The target, a VOC family protein from Corynebacterium: MTIKATTYVGFRGNAREALHFYREVFGGEFQIMDWPDNEEKLVMHGHLTTAAGWDLMCADNPEMGAEDSAAQRMNIVVWGDDVETMKSQFEALSAGGEVQMPLVEQQWGDMFGGLKDKFGVDWGFNVSTSPIE

The starting design, a 69-residue minibinder: SELEEEEERAFREAVELYLEGREELERLFARLNGRPMTPRERAREKAVLAYSIFRRYYLYVRRRRREAQ

A model of the two together, with the target as the first chain:
Amino acid sequence: MTIKATTYVGFRGNAREALHFYREVFGGEFQIMDWPDNEEKLVMHGHLTTAAGWDLMCADNPEMGAEDSAAQRMNIVVWGDDVETMKSQFEALSAGGEVQMPLVEQQWGDMFGGLKDKFGVDWGFNVSTSPIE
Amino acid sequence: SELEEEEERAFREAVELYLEGREELERLFARLNGRPMTPRERAREKAVLAYSIFRRYYLYVRRRRREAQ
């Protein structure tokens, strides 16, 4: 069974510039997929794999304002296939915080949810309901 | 209500975008890397894409609800 976490950085429009900068610092390669409905080529999914082999994920969020970016830029995405453990972790992390989207099975078969914990950290969870490997 | 209908429509659009985006990510990854994603790579990419799309949806709903108050 697998439980992993990945960093996620939210930008207000300069994710592409940031990815180029981070590649200069850390080496490696990145890939980008743009939001399809935006003429400014905002990044929907950015992924740098550094030369050392670790990953930085990011996107531009068109709904972020200046206030949101200051409070909610850094996020952690937990993903895996240990349904029982991950549901327990989501519930425990949400104690004293706010459930933003409840962790429930979606029409594509995974469970997905999001929360802000009592320390103000934003978390995403995606649970594969079938073994990943 | 009208706001609930708006939120439901926005959620459906987010799901459609996610399903389409997963397929596009598979193609982009394969083109760049010359091979398909491994199961672990796919699980990670699906999770992050979902987070990107549904965090946008969450912030949209939050903004709309604040405007309605």

The site was a face of β-strands bordered by loops. The binder's helix 2 lay across target Y8, M57, V77, W79 and F112, with charged side chains reaching target D55, E63, D68, D110 and D122. Helix 1 covered target M33, W35 and W108. All structures, and all verdicts on whether a mutant bound better, worse or the same, came from computation rather than measurement. Each mutant was built on and compared with the baseline, the best design up to that point.

It seemed from the prediction that R44→G + A47→S + R55→S, placed in the starting design, was unfavorable to binding. Binder R44 had formed a salt bridge with target D55 and rested on W79, while binder R55 had paired with target D122. The short replacements gave up both pairings, and a new hydrogen bond from S47 to target N126 apparently did not compensate.

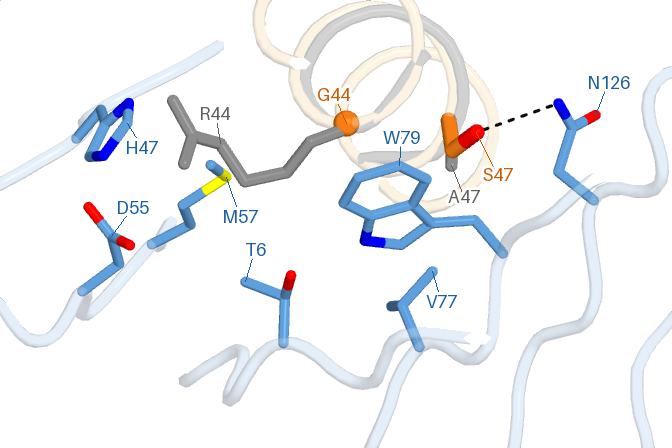
A47→S and R44→G near target D55, W79 and N126, with old side chains gray, new ones orange and target residues blue. Throughout, dashed lines are the polar contacts of just the one model drawn; the discussion ignores those that don't recur across predictions.

The computed binding call for L25→V + R40→Y + A43→L was a loss. Binder Y40 exchanged a salt bridge to target E133 for packing against K4 and W79. V25 still met target M33 and H45, and L43 still met target W79 and I132. Altered size at either position may have spoiled the fit, but the contacts identified no clear cause.

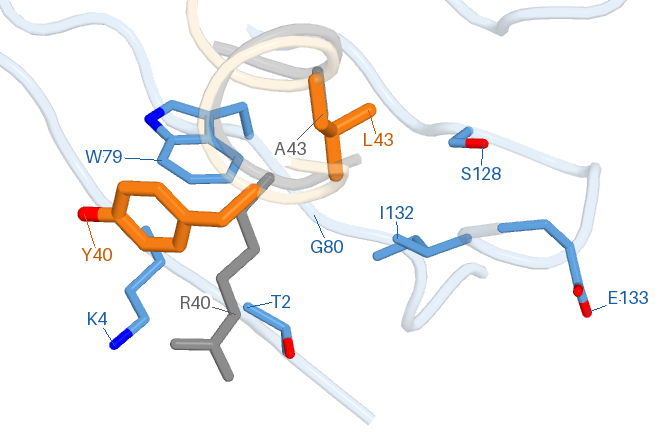
R40→Y and A43→L beside target K4, W79, I132 and E133.

Predicted affinity after R40→E + R55→M + R62→K was about unchanged. Binder R40 had sat near the like charge of target K4, and glutamate made a salt bridge there in place of the one to E133. Meanwhile, M55 and K62 lost the pairings with target D122 and D68. A benefit at one end of the helix may have offset a cost at the other.

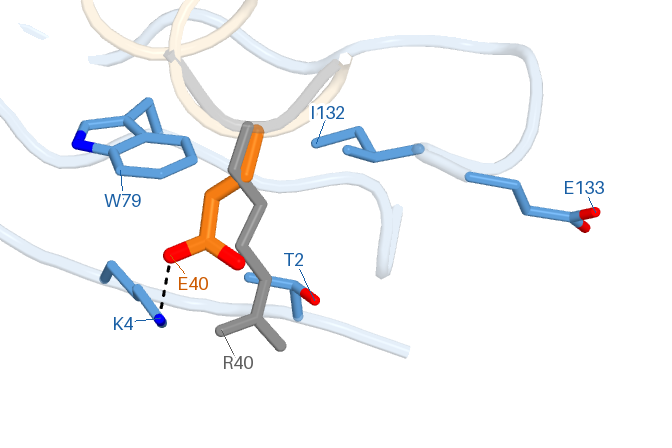
R40→E with target K4, W79 and E133.

In the model, Y18→I + A47→Q appeared strongly unfavorable to binding. Binder I18 kept contact with target W108. Q47 stayed against target W79 and N126 and added a hydrogen bond to the G80 backbone, but binder A43 left target W79 and binder P39 left target I132. Glutamine may have crowded a space suited to alanine, although the loss of the Y18 ring could also have mattered.

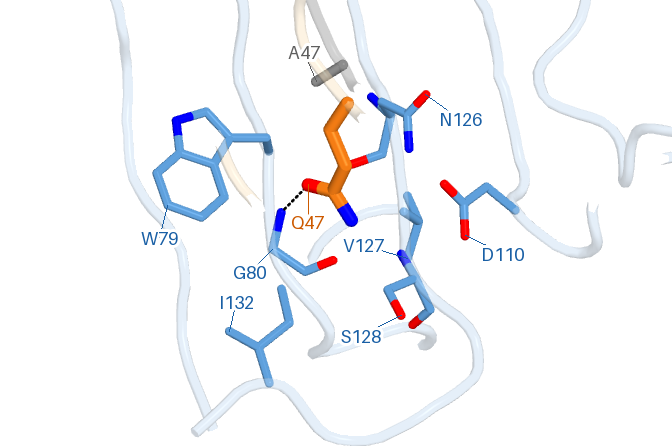
A47→Q among target W79, G80 and N126.

For Y51→D + R55→M, the prediction was a loss of binding. Binder Y51 had nestled among target Y8, N75, V77, F112 and G124. Aspartate retained the hydrogen bond to N75 but packed only against V77, and M55 again gave up target D122. Since R55→M had been tolerated in other company, putting a small charge in the largely nonpolar pocket was the likelier cause.

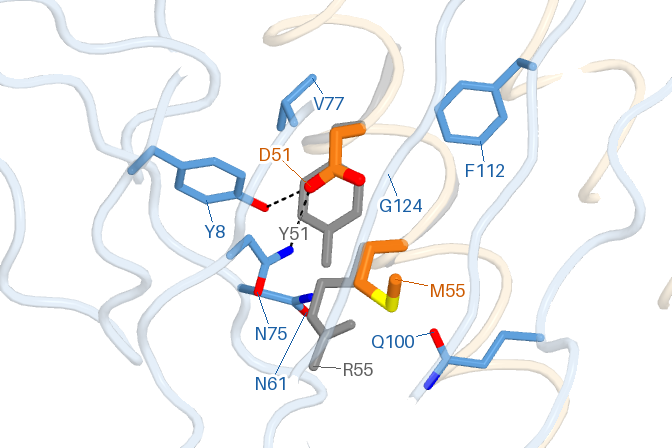
Y51→D and R55→M near target Y8, N75, V77 and F112.

Modelled affinity after A43→E + Y57→W + L59→F stayed about the same. Binder E43 still lay against target W79 and I132, though close to the like charge of D110. W57 found no steady partner, and F59 kept target E63 while trading M64 for D68. These positions seemed to allow some variation.

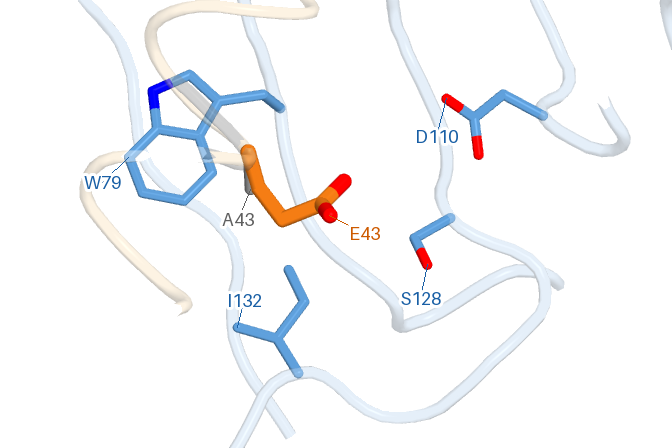
A43→E beside target W79, D110 and I132.

Placed in the baseline, F11→L + S52→M seemed inconsequential for predicted binding. Binder F11 had only grazed the target, so leucine had little to lose. M52 gave up serine's hydrogen bond to the target M44 backbone but reached H45, C58 and A59 as well as Y8. Nearby, binder V48 shifted from target Y8 and H45 to T6, suggesting that packing was redistributed without net benefit.

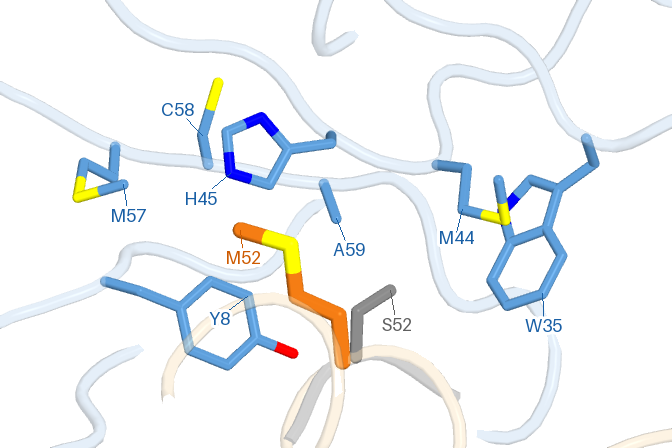
S52→M among target Y8, M44, H45, C58 and A59.

The computed call for L17→Q + L28→A was no real change in binding. Binder L17 had covered target W35, P36 and M44, whereas glutamine kept only W35. Position 28 brushed target Q31 with either side chain. Neither leucine appeared essential to this part of the interface.

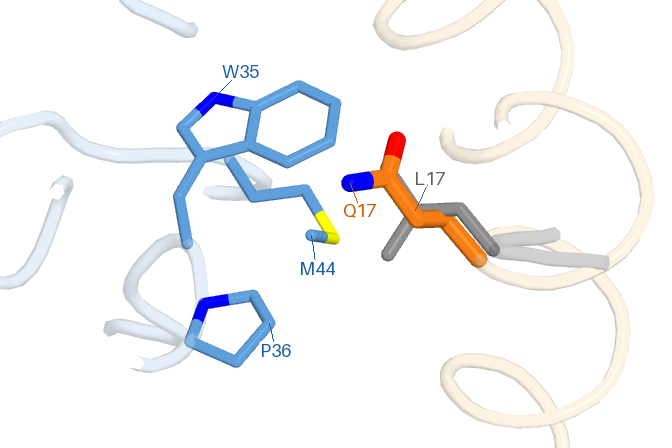
L17→Q next to target W35, P36 and M44.

Expected affinity after L59→A + R63→E was reduced. Binder L59 had leaned on target E63 and M64, and binder R63 had formed a salt bridge with that same glutamate. Neither replacement held a steady contact, and binder R62 also lost target D68. Removing bulk and reversing a charge beside this acidic patch probably loosened the helix end, despite a new bridge from binder R56 to target E63.

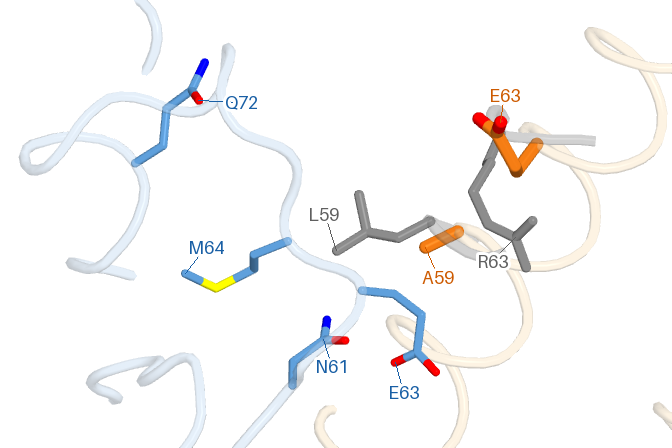
L59→A and R63→E opposite target E63 and M64.

It seemed that L25→E + R56→L made little difference to modelled binding. Binder E25 stayed on target M33 and formed a hydrogen bond with H45, a partner able to accommodate a polar group. L56 lost arginine's salt bridge to target D37 but still lay against W35 and E63, which may have been enough.

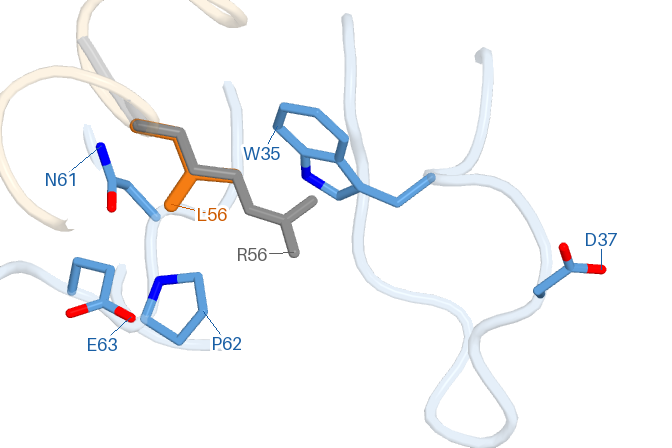
R56→L near target W35, D37, N61 and E63.

The binding prediction for R40→E + E45→Y + V48→L was essentially no change. Binder E40 again paired with target K4. Y45 kept a hydrogen bond to target H47 and exchanged the one to H45 for one to Q31. L48 left target H45 and reached T6 and V77, while binder L49 and S52 lost packing against target M33 and Y8, respectively. The larger side chains seemed to rearrange the interface without improving it.

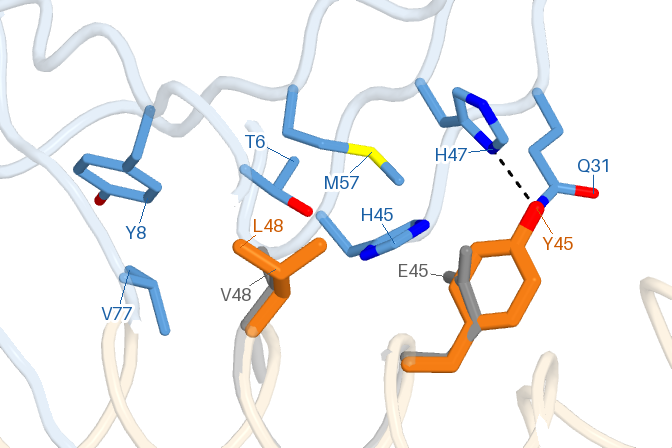
V48→L and E45→Y with target Y8, Q31, H45, H47 and V77.

Computed affinity fell after E45→R + Y58→E + R62→E. Binder R45 still made hydrogen bonds, now to target Q31 and H47. However, E58 lost tyrosine's hydrogen bond to target E98, and E62 gave up the salt bridge to target D68 and sat near the negative E98. Repulsion from this acidic region was a plausible cause, though it was not isolated.

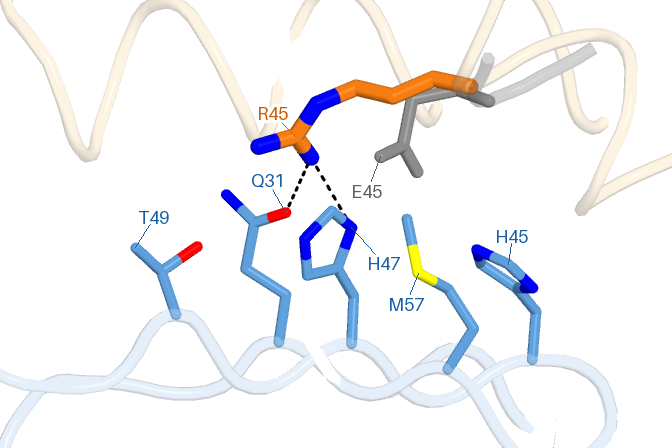
E45→R facing target Q31, H45 and H47.

The model indicated that E24→L + F54→M was favorable to binding, and this mutant became the baseline. Binder position 24 still rested on target M33, now with a nonpolar side chain that plausibly suited methionine better. M54 retained target M101 and F112 but not, in this structure, W108, and binder Y51 gained target W123. Methionine's flexibility may have helped the helix settle, but either substitution could have supplied the gain.

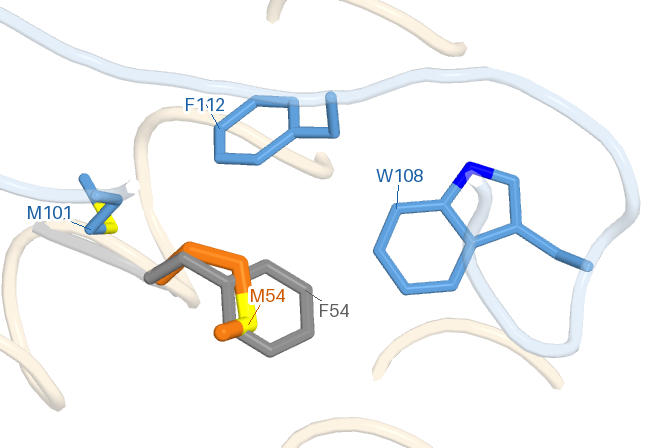
F54→M among target M101, W108 and F112.

The computed binding call for F11→Y + R40→E + L59→W was a gain, and all three substitutions joined the baseline. Where phenylalanine had scarcely reached the target, binder Y11 formed hydrogen bonds to target Q106 and the Q107 backbone. E40 paired with target K4 and lay against W79, while W59 added target D68 to its contacts with E63 and M64. R40→E had already appeared in neutral mutants, so the gain could not be assigned to that charge reversal alone.

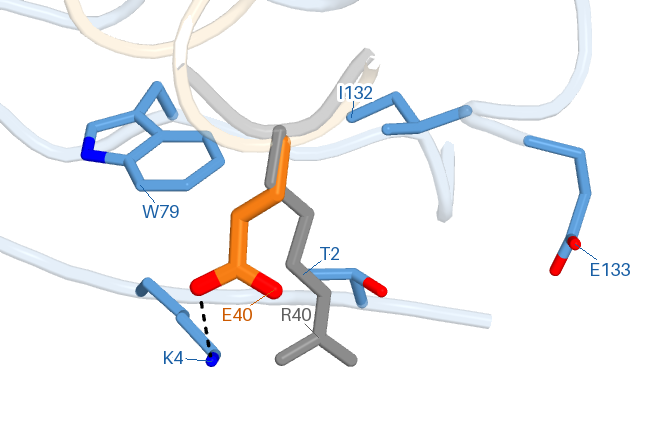
R40→E beside target K4, W79, I132 and E133.

Predicted affinity after R12→Q + R56→M was lower than that of the new baseline. Binder Q12 only brushed target Q107, and M56 kept arginine's contacts with target W35, N61, P62 and E63. Elsewhere, binder Y11 lost its hydrogen bond to the target Q107 backbone, and binder R62 switched from target D68 to E98. Leucine had been tolerated at position 56 earlier, so lost charge alone was an uncertain explanation, and the local contacts offered no other.

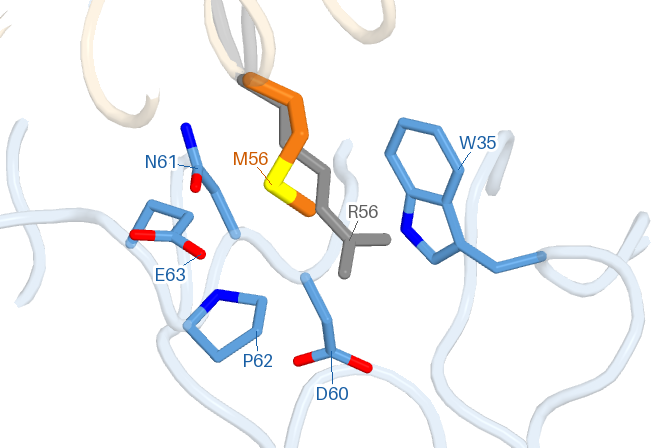
R56→M against target W35, N61, P62 and E63.

When modelled in the baseline, R44→Y + A50→M seemed highly unfavorable to binding. Binder Y44 remained on target M57 and W79 and gained a hydrogen bond to T6, but could not form the salt bridge to D55. M50 met target W108 and F112 as alanine had, while binder M54 lost a contact with W108 that it had regained in this baseline, and binder Y11 lost target Q107. The missing charge, crowding of that target loop, or both could have been responsible.

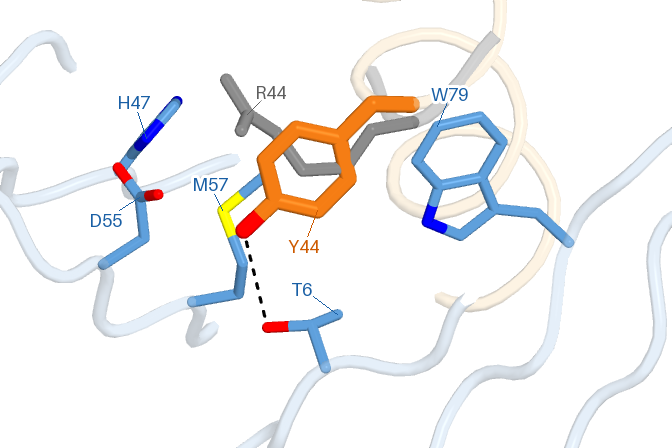
R44→Y near target T6, D55, M57 and W79.

For P39→R + Y51→L + W59→L, the computed call was a loss of binding. Binder L51 kept target Y8, N75 and F112 as neighbors but lost V77, W123, G124 and the hydrogen bond to N75. Binder R55 also lost its salt bridge to target D122. R39 only skimmed the target's C-terminus, and L59 no longer reached target D68. An underfilled pocket at position 51 fitted the earlier aspartate result, though neither mutant changed that position alone.

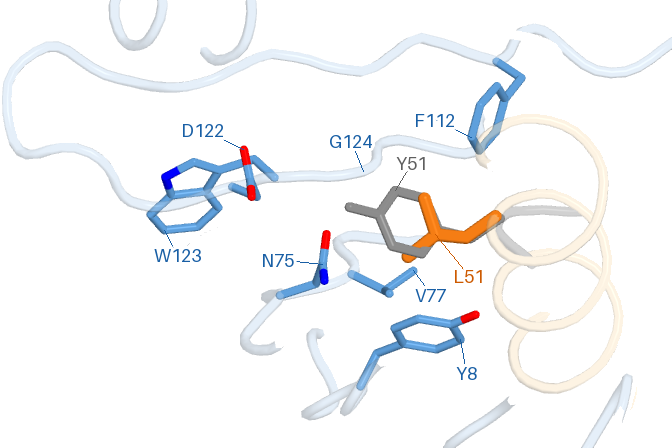
Y51→L among target Y8, N75, V77, F112, W123 and G124.

The best design carried F11→Y + E24→L + R40→E + F54→M + L59→W, had a confidently modelled interface, and was predicted to bind far better than the start: SELEEEEERAYREAVELYLEGRELLERLFARLNGRPMTPEERAREKAVLAYSIMRRYYWYVRRRRREAQ

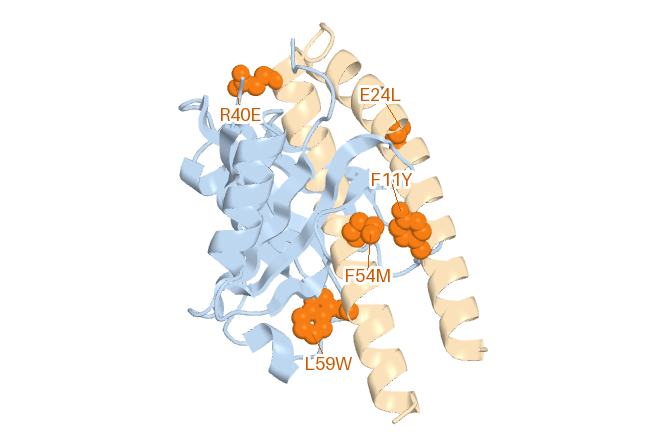
The final complex, with the target pale blue, the binder pale orange and side chains that differ from the start as orange spheres.

Overall, the predictions favored a binder whose helix 2 carried the center of the interface. That meant tyrosine at 51, filling the pocket around target Y8, V77 and F112 and bonding to N75, with alanines at 47 and 50 against target W79, W108 and F112. They also favored complementary charges: binder R44 at target D55, binder R62 and R63 at target D68 and E63, and, less certainly, binder E40 at target K4 and binder R55 at target D122.

Around that center, the predicted gains came in groups. One combined nonpolar side chains at binder 24 and 54, facing target M33 and M101. The other combined E40 with a hydrogen-bonding aromatic at 11, facing target Q106 and Q107, and a broad ring at 59, over target E63 and M64. Binder positions 17, 28, 48, 52 and 57 tolerated the alternatives tried. Because every mutant held several substitutions, these assignments remained inferences, but the predictions argued against bulk at 47 or 50, a smaller residue at 51, removal of the arginine at 44, and acidic side chains near the end of helix 2.